The target is a PadR family transcriptional regulator from Actinomycetes.

Target sequence: MRERTFLILLALTPQARDGSGITRAVRELSGGAVSLRAATLYGELDRLTGCELIEVDREEAWRGRMRRYYRLDYHGAIELDRQSALRRRAAAMGGGAGAAMGGGLGAGGGSLWRILLRGLSH

Starting nanobody, numbered sequentially along the chain: QVQLQESGGGLVQTGGSLRLSCKASGRTSDVGTIAWSRQAPGKQREFVASITVLIGIAYYSGSVKGRFTVSRDNAKETVYLQMNDLKPEDSAVYYCAAYRYGADVLRPDAPGYWGRGTQVTVSS

A model of the two together, with the target as the first chain:
């Protein structure tokens, strides 16, 4: 799974969001490193909807335009959880998950956990 | 490897509420999802609700959606099931189960570690 796709799924964990909301959340979660252009974003949203990892939460008419809000689907939550665990294992490589999770500058597991909590809190 | 202890079951009248607890102990670092299932006498065990431990995403069966709420307290390694507006058909033994990351807990054969269960009885 690409980092941008992971960040899109993660951006949807606290709440449903429209496209601009997802773009802002992905930028915040990545510390500004990932900025999604509209064509890339909506191409990914269509693909993820087709794969049943996300779904349309609601649509609202606004100034003659349709705003579409997306939410994480059940299968999307499972896949995000798998991908999060894989990334924690990769970060812990050579020292075991437990040691890396508990060690260092705020612990490996703590660091990933803090990123996920920050995403949920914002 | 993982031990689970359910508590909070009992007898309640129709329309009442109960809160179940599932406390996990042992090798909990590999636990990705905690799920609640229930089994009434003579019936197959059925999925009730689940929550992903790391992210906290909840999923509910259609029969309990809007009435039941699953939540977690990772510091206490405990998952809760708040059951509101209880009905006689909710009477069952309620089990919690722990699954590894990425497990599809809706599959009947998903491998997991199961608790002993707690009885919920809803009187008419």
């Amino acid at each position: 799974m690409r980092e941008r796709t992971f960040l899109i799924l993660l951006a949807l964990t606290p709440q449903a969001r429209d496209g601009s909301g997802i773009t802002r959340a992905v930028r915040e979660l990545s510390g500004g490193a990932v900025s999604l252009r509209a064509a890339t974003l909506y191409g990914e949203l269509d693909r993820l909807t087709g794969c049943e990892l996300i779904e349309v939460d609601r649509e609202e008419a606004w100034r003659g335009r349709m705003r579409r809000y997306y939410r994480l689907d059940y299968h999307g939550a499972i896949e995000l959880d798998r991908q999060s665990a894989l990334r924690r294992r990769a970060a812990a490589m050579g020292g075991g998950a437990g040691a890396a999770m508990g060690g260092g500058l705020g612990a490996g597991g703590g660091s990933l956990w803090r990123i996920l909590l920050r995403g949920l809190s914002h | 490897q993982v031990q689970l202890q359910e508590s909070g079951g009992g007898l309640v009248q129709t329309g009442g509420s109960l809160r179940l607890s599932c406390k996990a102990s042992g090798r909990t670092s590999d636990v990705g999802t905690i799920a609640w299932s229930r089994q009434a006498p003579g019936k197959q065990r059925e999925f009730v609700a689940s929550i992903t431990v790391l992210i906290g995403i909840a999923y509910y069966s259609g029969s309990v959606k809007g009435r039941f709420t699953v939540s977690r307290d990772n510091a206490k390694e405990t998952v809760y099931l708040q059951m509101n507006d209880l009905k006689p058909e909710d009477s069952a033994v309620y089990y919690c189960a722990a699954y590894r990351y990425g497990a599809d807990v809706l599959r009947p054969d998903a491998p997991g570690y199961w608790g002993r269960g707690t009885q919920v009885t809803v009187s008419s």

All structures and binding effects here are computed predictions, not measurements.

Q: What happens when the nanobody takes Thr33 to Ile in CDR1 and Tyr59 to Glu in CDR2?

A: Predicted affinity falls, and the mutant cannot be docked with confidence. Thr33 had no consistent contact, while Tyr59 lay against the target's Tyr74. Trading that ring for a charge may be costly, but the two replacements cannot be separated.

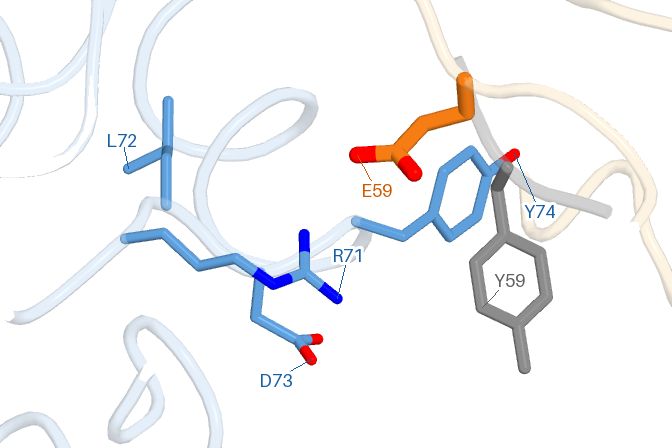
Tyr59 to Glu near target Asp73 and Tyr74, with the old side chain gray, the new one orange and the target blue. Throughout, dashed lines are the polar contacts of just the one model drawn; the text goes by what most predictions agree on, which may be fewer bonds.

Q: How about Ile57 to Phe with Ala58 to Thr, both in CDR2?

A: Predicted affinity rises, and this mutant becomes the parent, the design that further replacements build on. Ile57 touched the target's Thr13 and Ala77; Phe keeps Ala77 and trades Thr13 for Leu72 and Tyr74. A broad ring plausibly suits this largely nonpolar patch. Position 58 makes no lasting contact either way, though a contribution from it cannot be excluded.

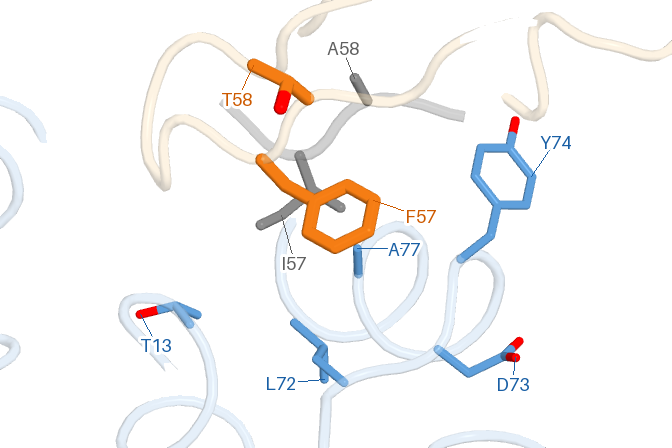
Ile57 to Phe and Ala58 to Thr, with target Thr13, Leu72, Tyr74 and Ala77.

Q: What about Phe57 to Asp, together with Val105 to Trp in CDR3?

A: The pair is predicted to be strongly deleterious, and no reliable pose emerges. Asp would put a charge where Phe covered the target's Leu72, Tyr74 and Ala77. Bulky Trp might disturb the backbone hydrogen bond from Val105 to that same tyrosine.

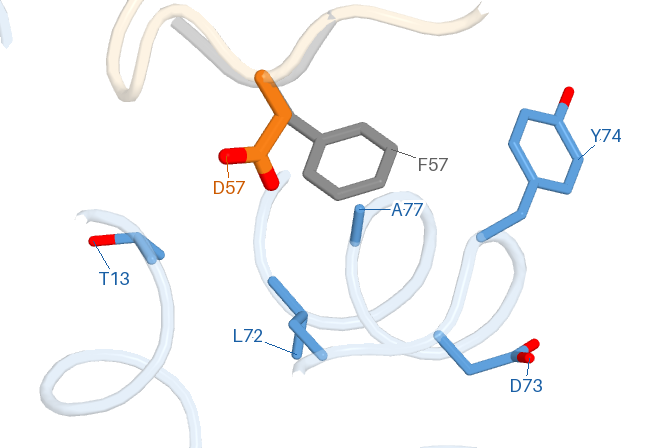
Phe57 to Asp, overlaid on the parent's pose near target Leu72, Tyr74 and Ala77.

Q: Does Val31 to Ile in CDR1 change anything?

A: It is predicted to be neutral, so the parent stays. Neither side chain holds a contact. The pose moves: the binder's Asp30 gains a salt bridge to target Arg89, and its Leu54 and Ile55 gain backbone hydrogen bonds to target Asp81. Lost contacts with the target's Leu116 and Ile78 may offset these gains.

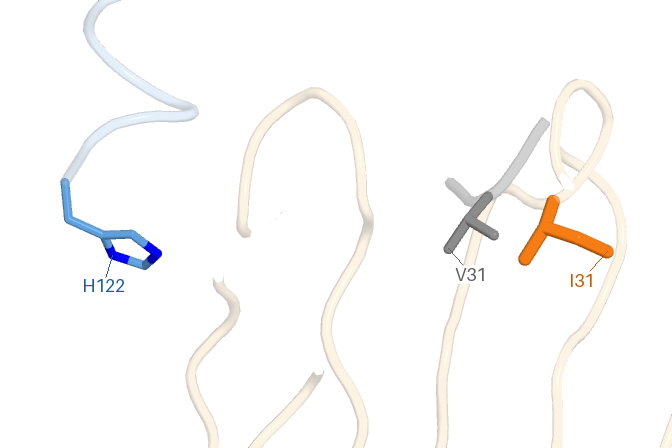
Val31 to Ile, with target His122.

Q: And Thr28 to Gln in CDR1 with Val105 to Leu?

A: Predicted affinity falls. Position 28 makes no regular contact before or after. Leu105 keeps the backbone hydrogen bond to target Tyr74 and adds packing there, but the binder shifts, taking its Phe57 off Tyr74 and its Asp104 off target Ile78. Leu may be crowding the tyrosine, although it is not tested alone.

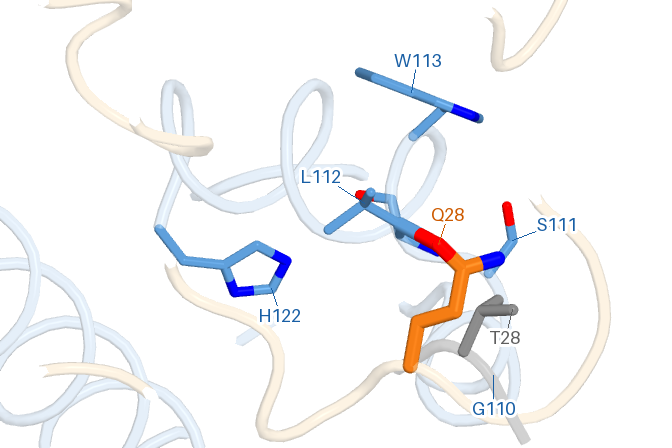
Thr28 to Gln, with target Leu112, Trp113 and His122.

Q: What does Tyr101 to Ile do in CDR3?

A: This replacement is predicted to be deleterious. Tyr rested on both Asp81 and Ala85 of a target helix, whereas Ile reaches only Ala85. The binder's Thr52 also leaves Asp81. A branched hydrocarbon probably has little to offer that carboxylate.

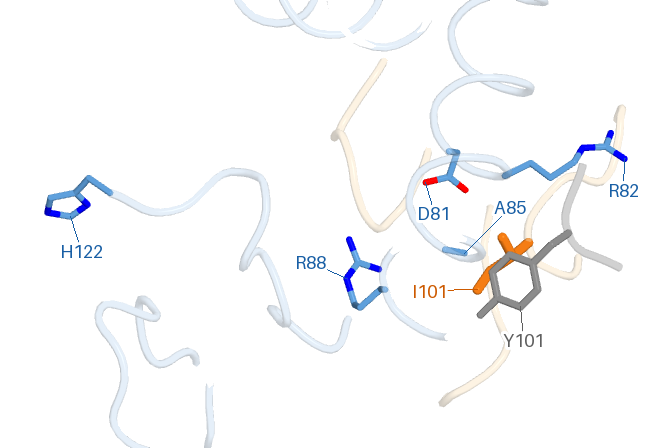
Tyr101 to Ile, with target Asp81 and Ala85.

Q: What does Tyr101 to His do?

A: Predicted affinity rises, and the mutant takes over as parent. His keeps both of the tyrosine's contacts and adds a hydrogen bond to target Asp81, the likely source of the gain: a compact ring with an NH group suits an acidic neighbor. The binder's Ile55 also meets Asp81, while its Thr52, Leu54 and Asp104 each give up a contact.

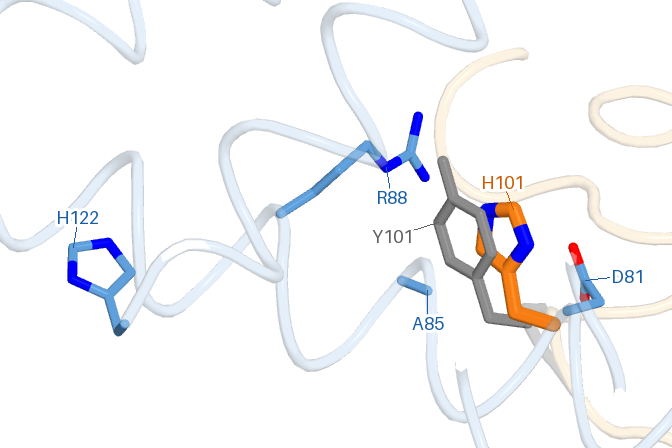
Tyr101 to His, with target Asp81 and Ala85.

Q: How does CDR3 respond to Asp104 to Pro plus Leu106 to Asn?

A: Together they are predicted to be deleterious. Both positions served the target's Tyr74. Pro still lies against it but loses the hydrogen bond Asp made, and polar Asn only grazes the ring that Leu packed against. The pose also moves. A looser hold on Tyr74 could explain the result, with either replacement contributing.

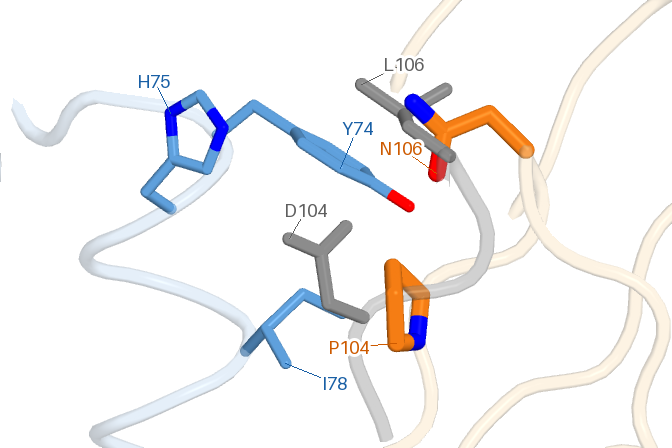
Asp104 to Pro and Leu106 to Asn, with target Tyr74, His75 and Ile78.

Q: What comes of Phe57 to Val?

A: Predicted affinity falls. In this parent, Phe spans the target's Leu72, Asp73, Tyr74 and Ala77. As the binder resettles, Val keeps Leu72 and Ala77 and picks up Thr13, but misses Asp73 and Tyr74. Being hydrophobic is apparently not enough without reach.

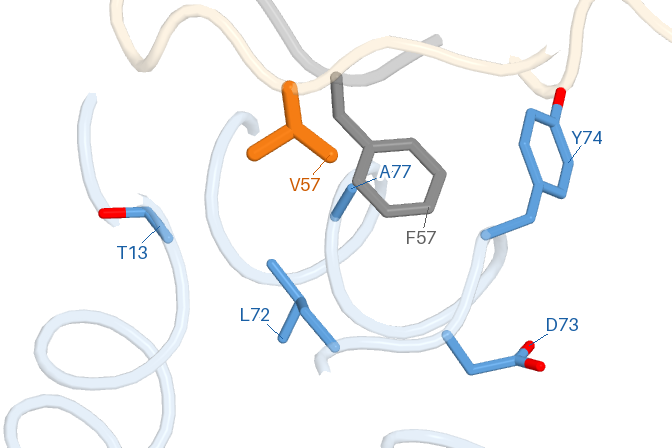
Phe57 to Val, with target Thr13, Leu72, Asp73, Tyr74 and Ala77.

Q: And Phe57 to Gly?

A: Here predicted affinity falls sharply. With no side chain, position 57 loses all its consistent contacts. The binder's Thr52 now touches target Ala77, but that seems a poor substitute for the ring.

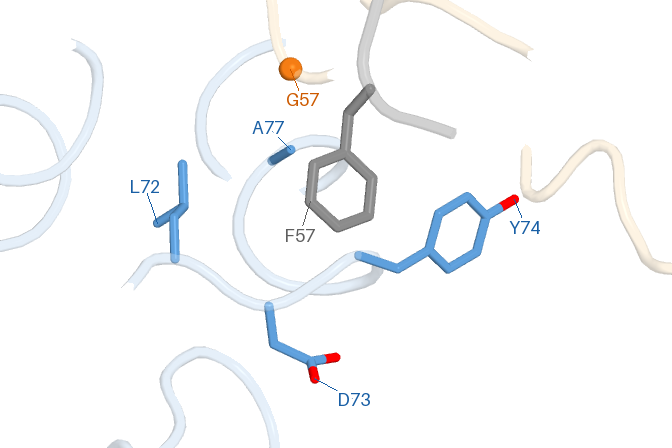
Phe57 to Gly, with target Leu72, Asp73, Tyr74 and Ala77.

Q: What about Phe57 to Trp?

A: The replacement is predicted to be neutral, and Phe stays. Trp covers the same target patch plus Thr13. In the adjusted pose, the binder's Leu54 gains target Ser84 and Ala85, while its Ile55 loses target Asp81. The site seems to favor an aromatic ring without rewarding extra bulk.

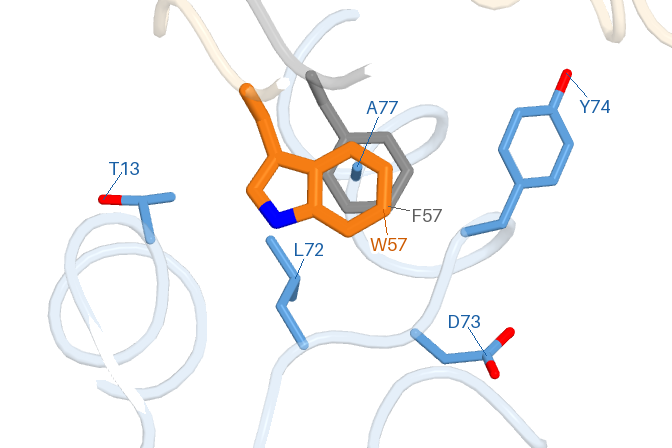
Phe57 to Trp, with target Thr13, Leu72, Asp73, Tyr74 and Ala77.

Q: How does Gly32 to Asp in CDR1 fare alongside Asp104 to Leu?

A: Predicted affinity falls steeply, leaving no trustworthy pose. Gly32 just brushed the target's Asp81, so an acid there could be repelled. Leu104, meanwhile, cannot make the side-chain hydrogen bond that Asp can offer target Tyr74. Either or both may be responsible.

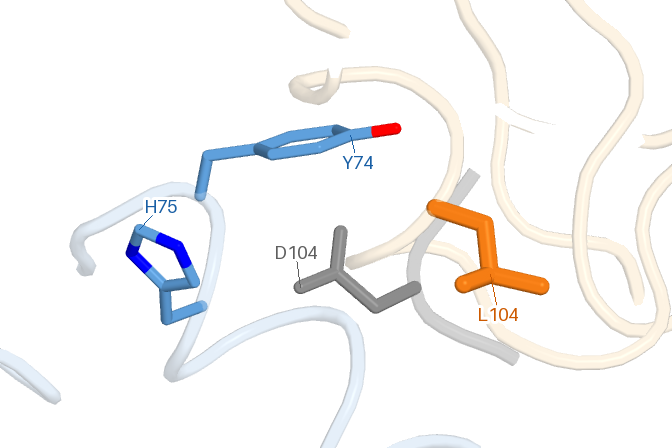
Asp104 to Leu, with target Tyr74 and His75.

Q: What is the effect of Gly102 to Ser in CDR3?

A: It is predicted to be deleterious. Ser preserves the backbone hydrogen bond to target Asp81 and adds contact with target Arg82. As the pose shifts, the binder gains the target's Ser84 and Ile78, but its Ile55 and Phe57 lose Asp81 and Asp73 respectively. These trades do not clearly explain the drop; the loop may need glycine's flexibility.

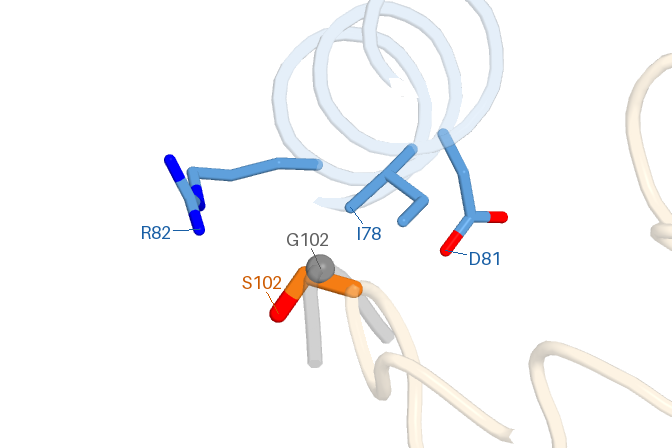
Gly102 to Ser, with target Ile78, Asp81 and Arg82.

Q: What if Gly32 to Glu is paired with Phe57 to Lys?

A: The combination is predicted to be highly deleterious, and the model finds no convincing placement. It again puts an acid near target Asp81, while swapping the ring over target Leu72, Tyr74 and Ala77 for a flexible, charged chain. Both are plausible liabilities.

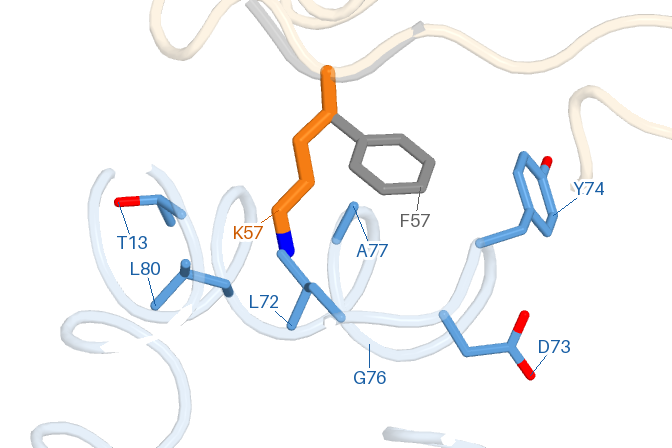
Phe57 to Lys, overlaid on the parent's pose near target Leu72, Asp73, Tyr74 and Ala77.

Q: How does Thr52 to Val in CDR2 turn out?

A: The replacement is predicted to be beneficial and joins the parent. Thr only skimmed the target's Ile78, whereas Val sits against its Asp81. The pose adjusts, moving the binder's Ile55 from Asp81 to target Ala77. Val has Thr's shape with a methyl in place of the hydroxyl, which may seat CDR2 better along the helix.

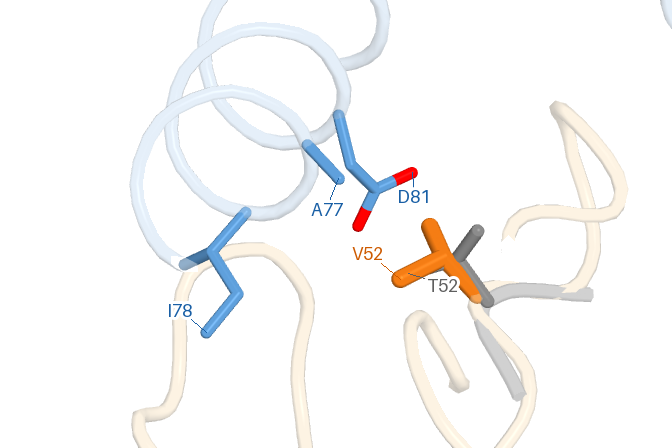
Thr52 to Val, with target Ala77, Ile78 and Asp81.

Q: What does Thr33 to Ser do?

A: Predicted affinity holds steady, and the parent is kept. Thr had no persistent contact, and Ser makes only a glancing one with target Ile78. The binder's Val52 gains target Ala77, to no evident advantage.

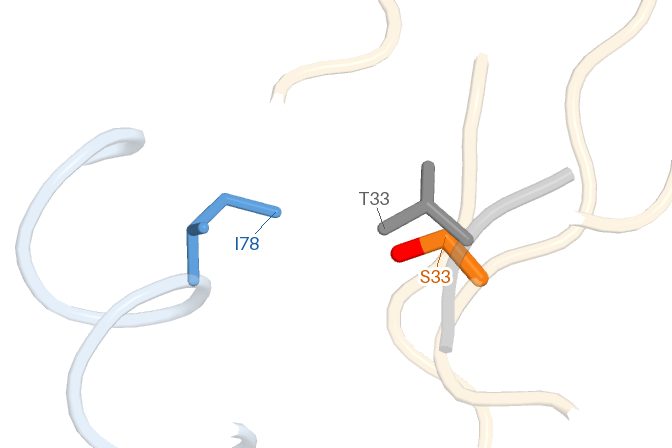
Thr33 to Ser, with target Ile78.

The best design carries Thr52 to Val, Ile57 to Phe, Ala58 to Thr and Tyr101 to His. Its predicted affinity is far above the start's, and its interface is modelled with confidence.

Final sequence: QVQLQESGGGLVQTGGSLRLSCKASGRTSDVGTIAWSRQAPGKQREFVASIVVLIGFTYYSGSVKGRFTVSRDNAKETVYLQMNDLKPEDSAVYYCAAYRHGADVLRPDAPGYWGRGTQVTVSS

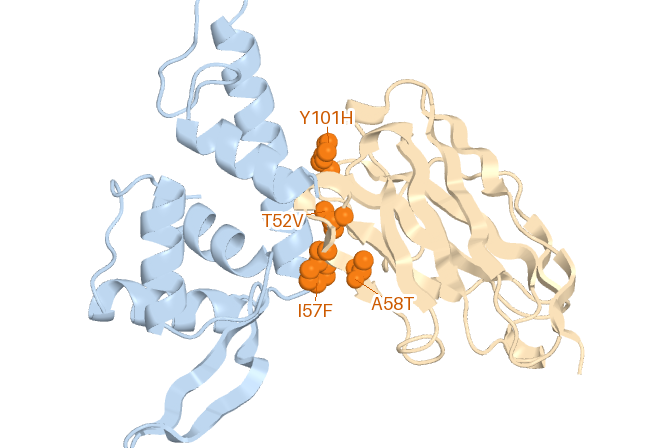
The final complex, with the target pale blue, the binder pale orange and the changed side chains as orange spheres.

The predictions favor a binder that holds the target's Tyr74 and the helical face running through Ala77, Asp81 and Ala85. Around Tyr74, they favor an aromatic ring at binder position 57, with Phe sufficient and Trp tolerated. Binder Tyr59 and Leu106 add packing, while Asp104 and the backbone of Val105 supply hydrogen bonds, though these four were changed only in pairs with another replacement.

At target Asp81, the predictions favor the hydrogen-bonding ring of binder His101 and the small, nonpolar Val52. Next door, binder Gly102, whose backbone bonds to target Arg82 in the final model, is preferred over Ser. The binder's Ile55 adds hydrophobic packing on target Thr13, Ala77 and Leu80, and its Leu54 on target Leu120.

The predictions disfavor small side chains at binder position 57 and Ile at 101. On the weaker evidence of paired replacements, they also argue against charges at 57, acids at 32 and 59, larger residues at 105, and giving up Asp104.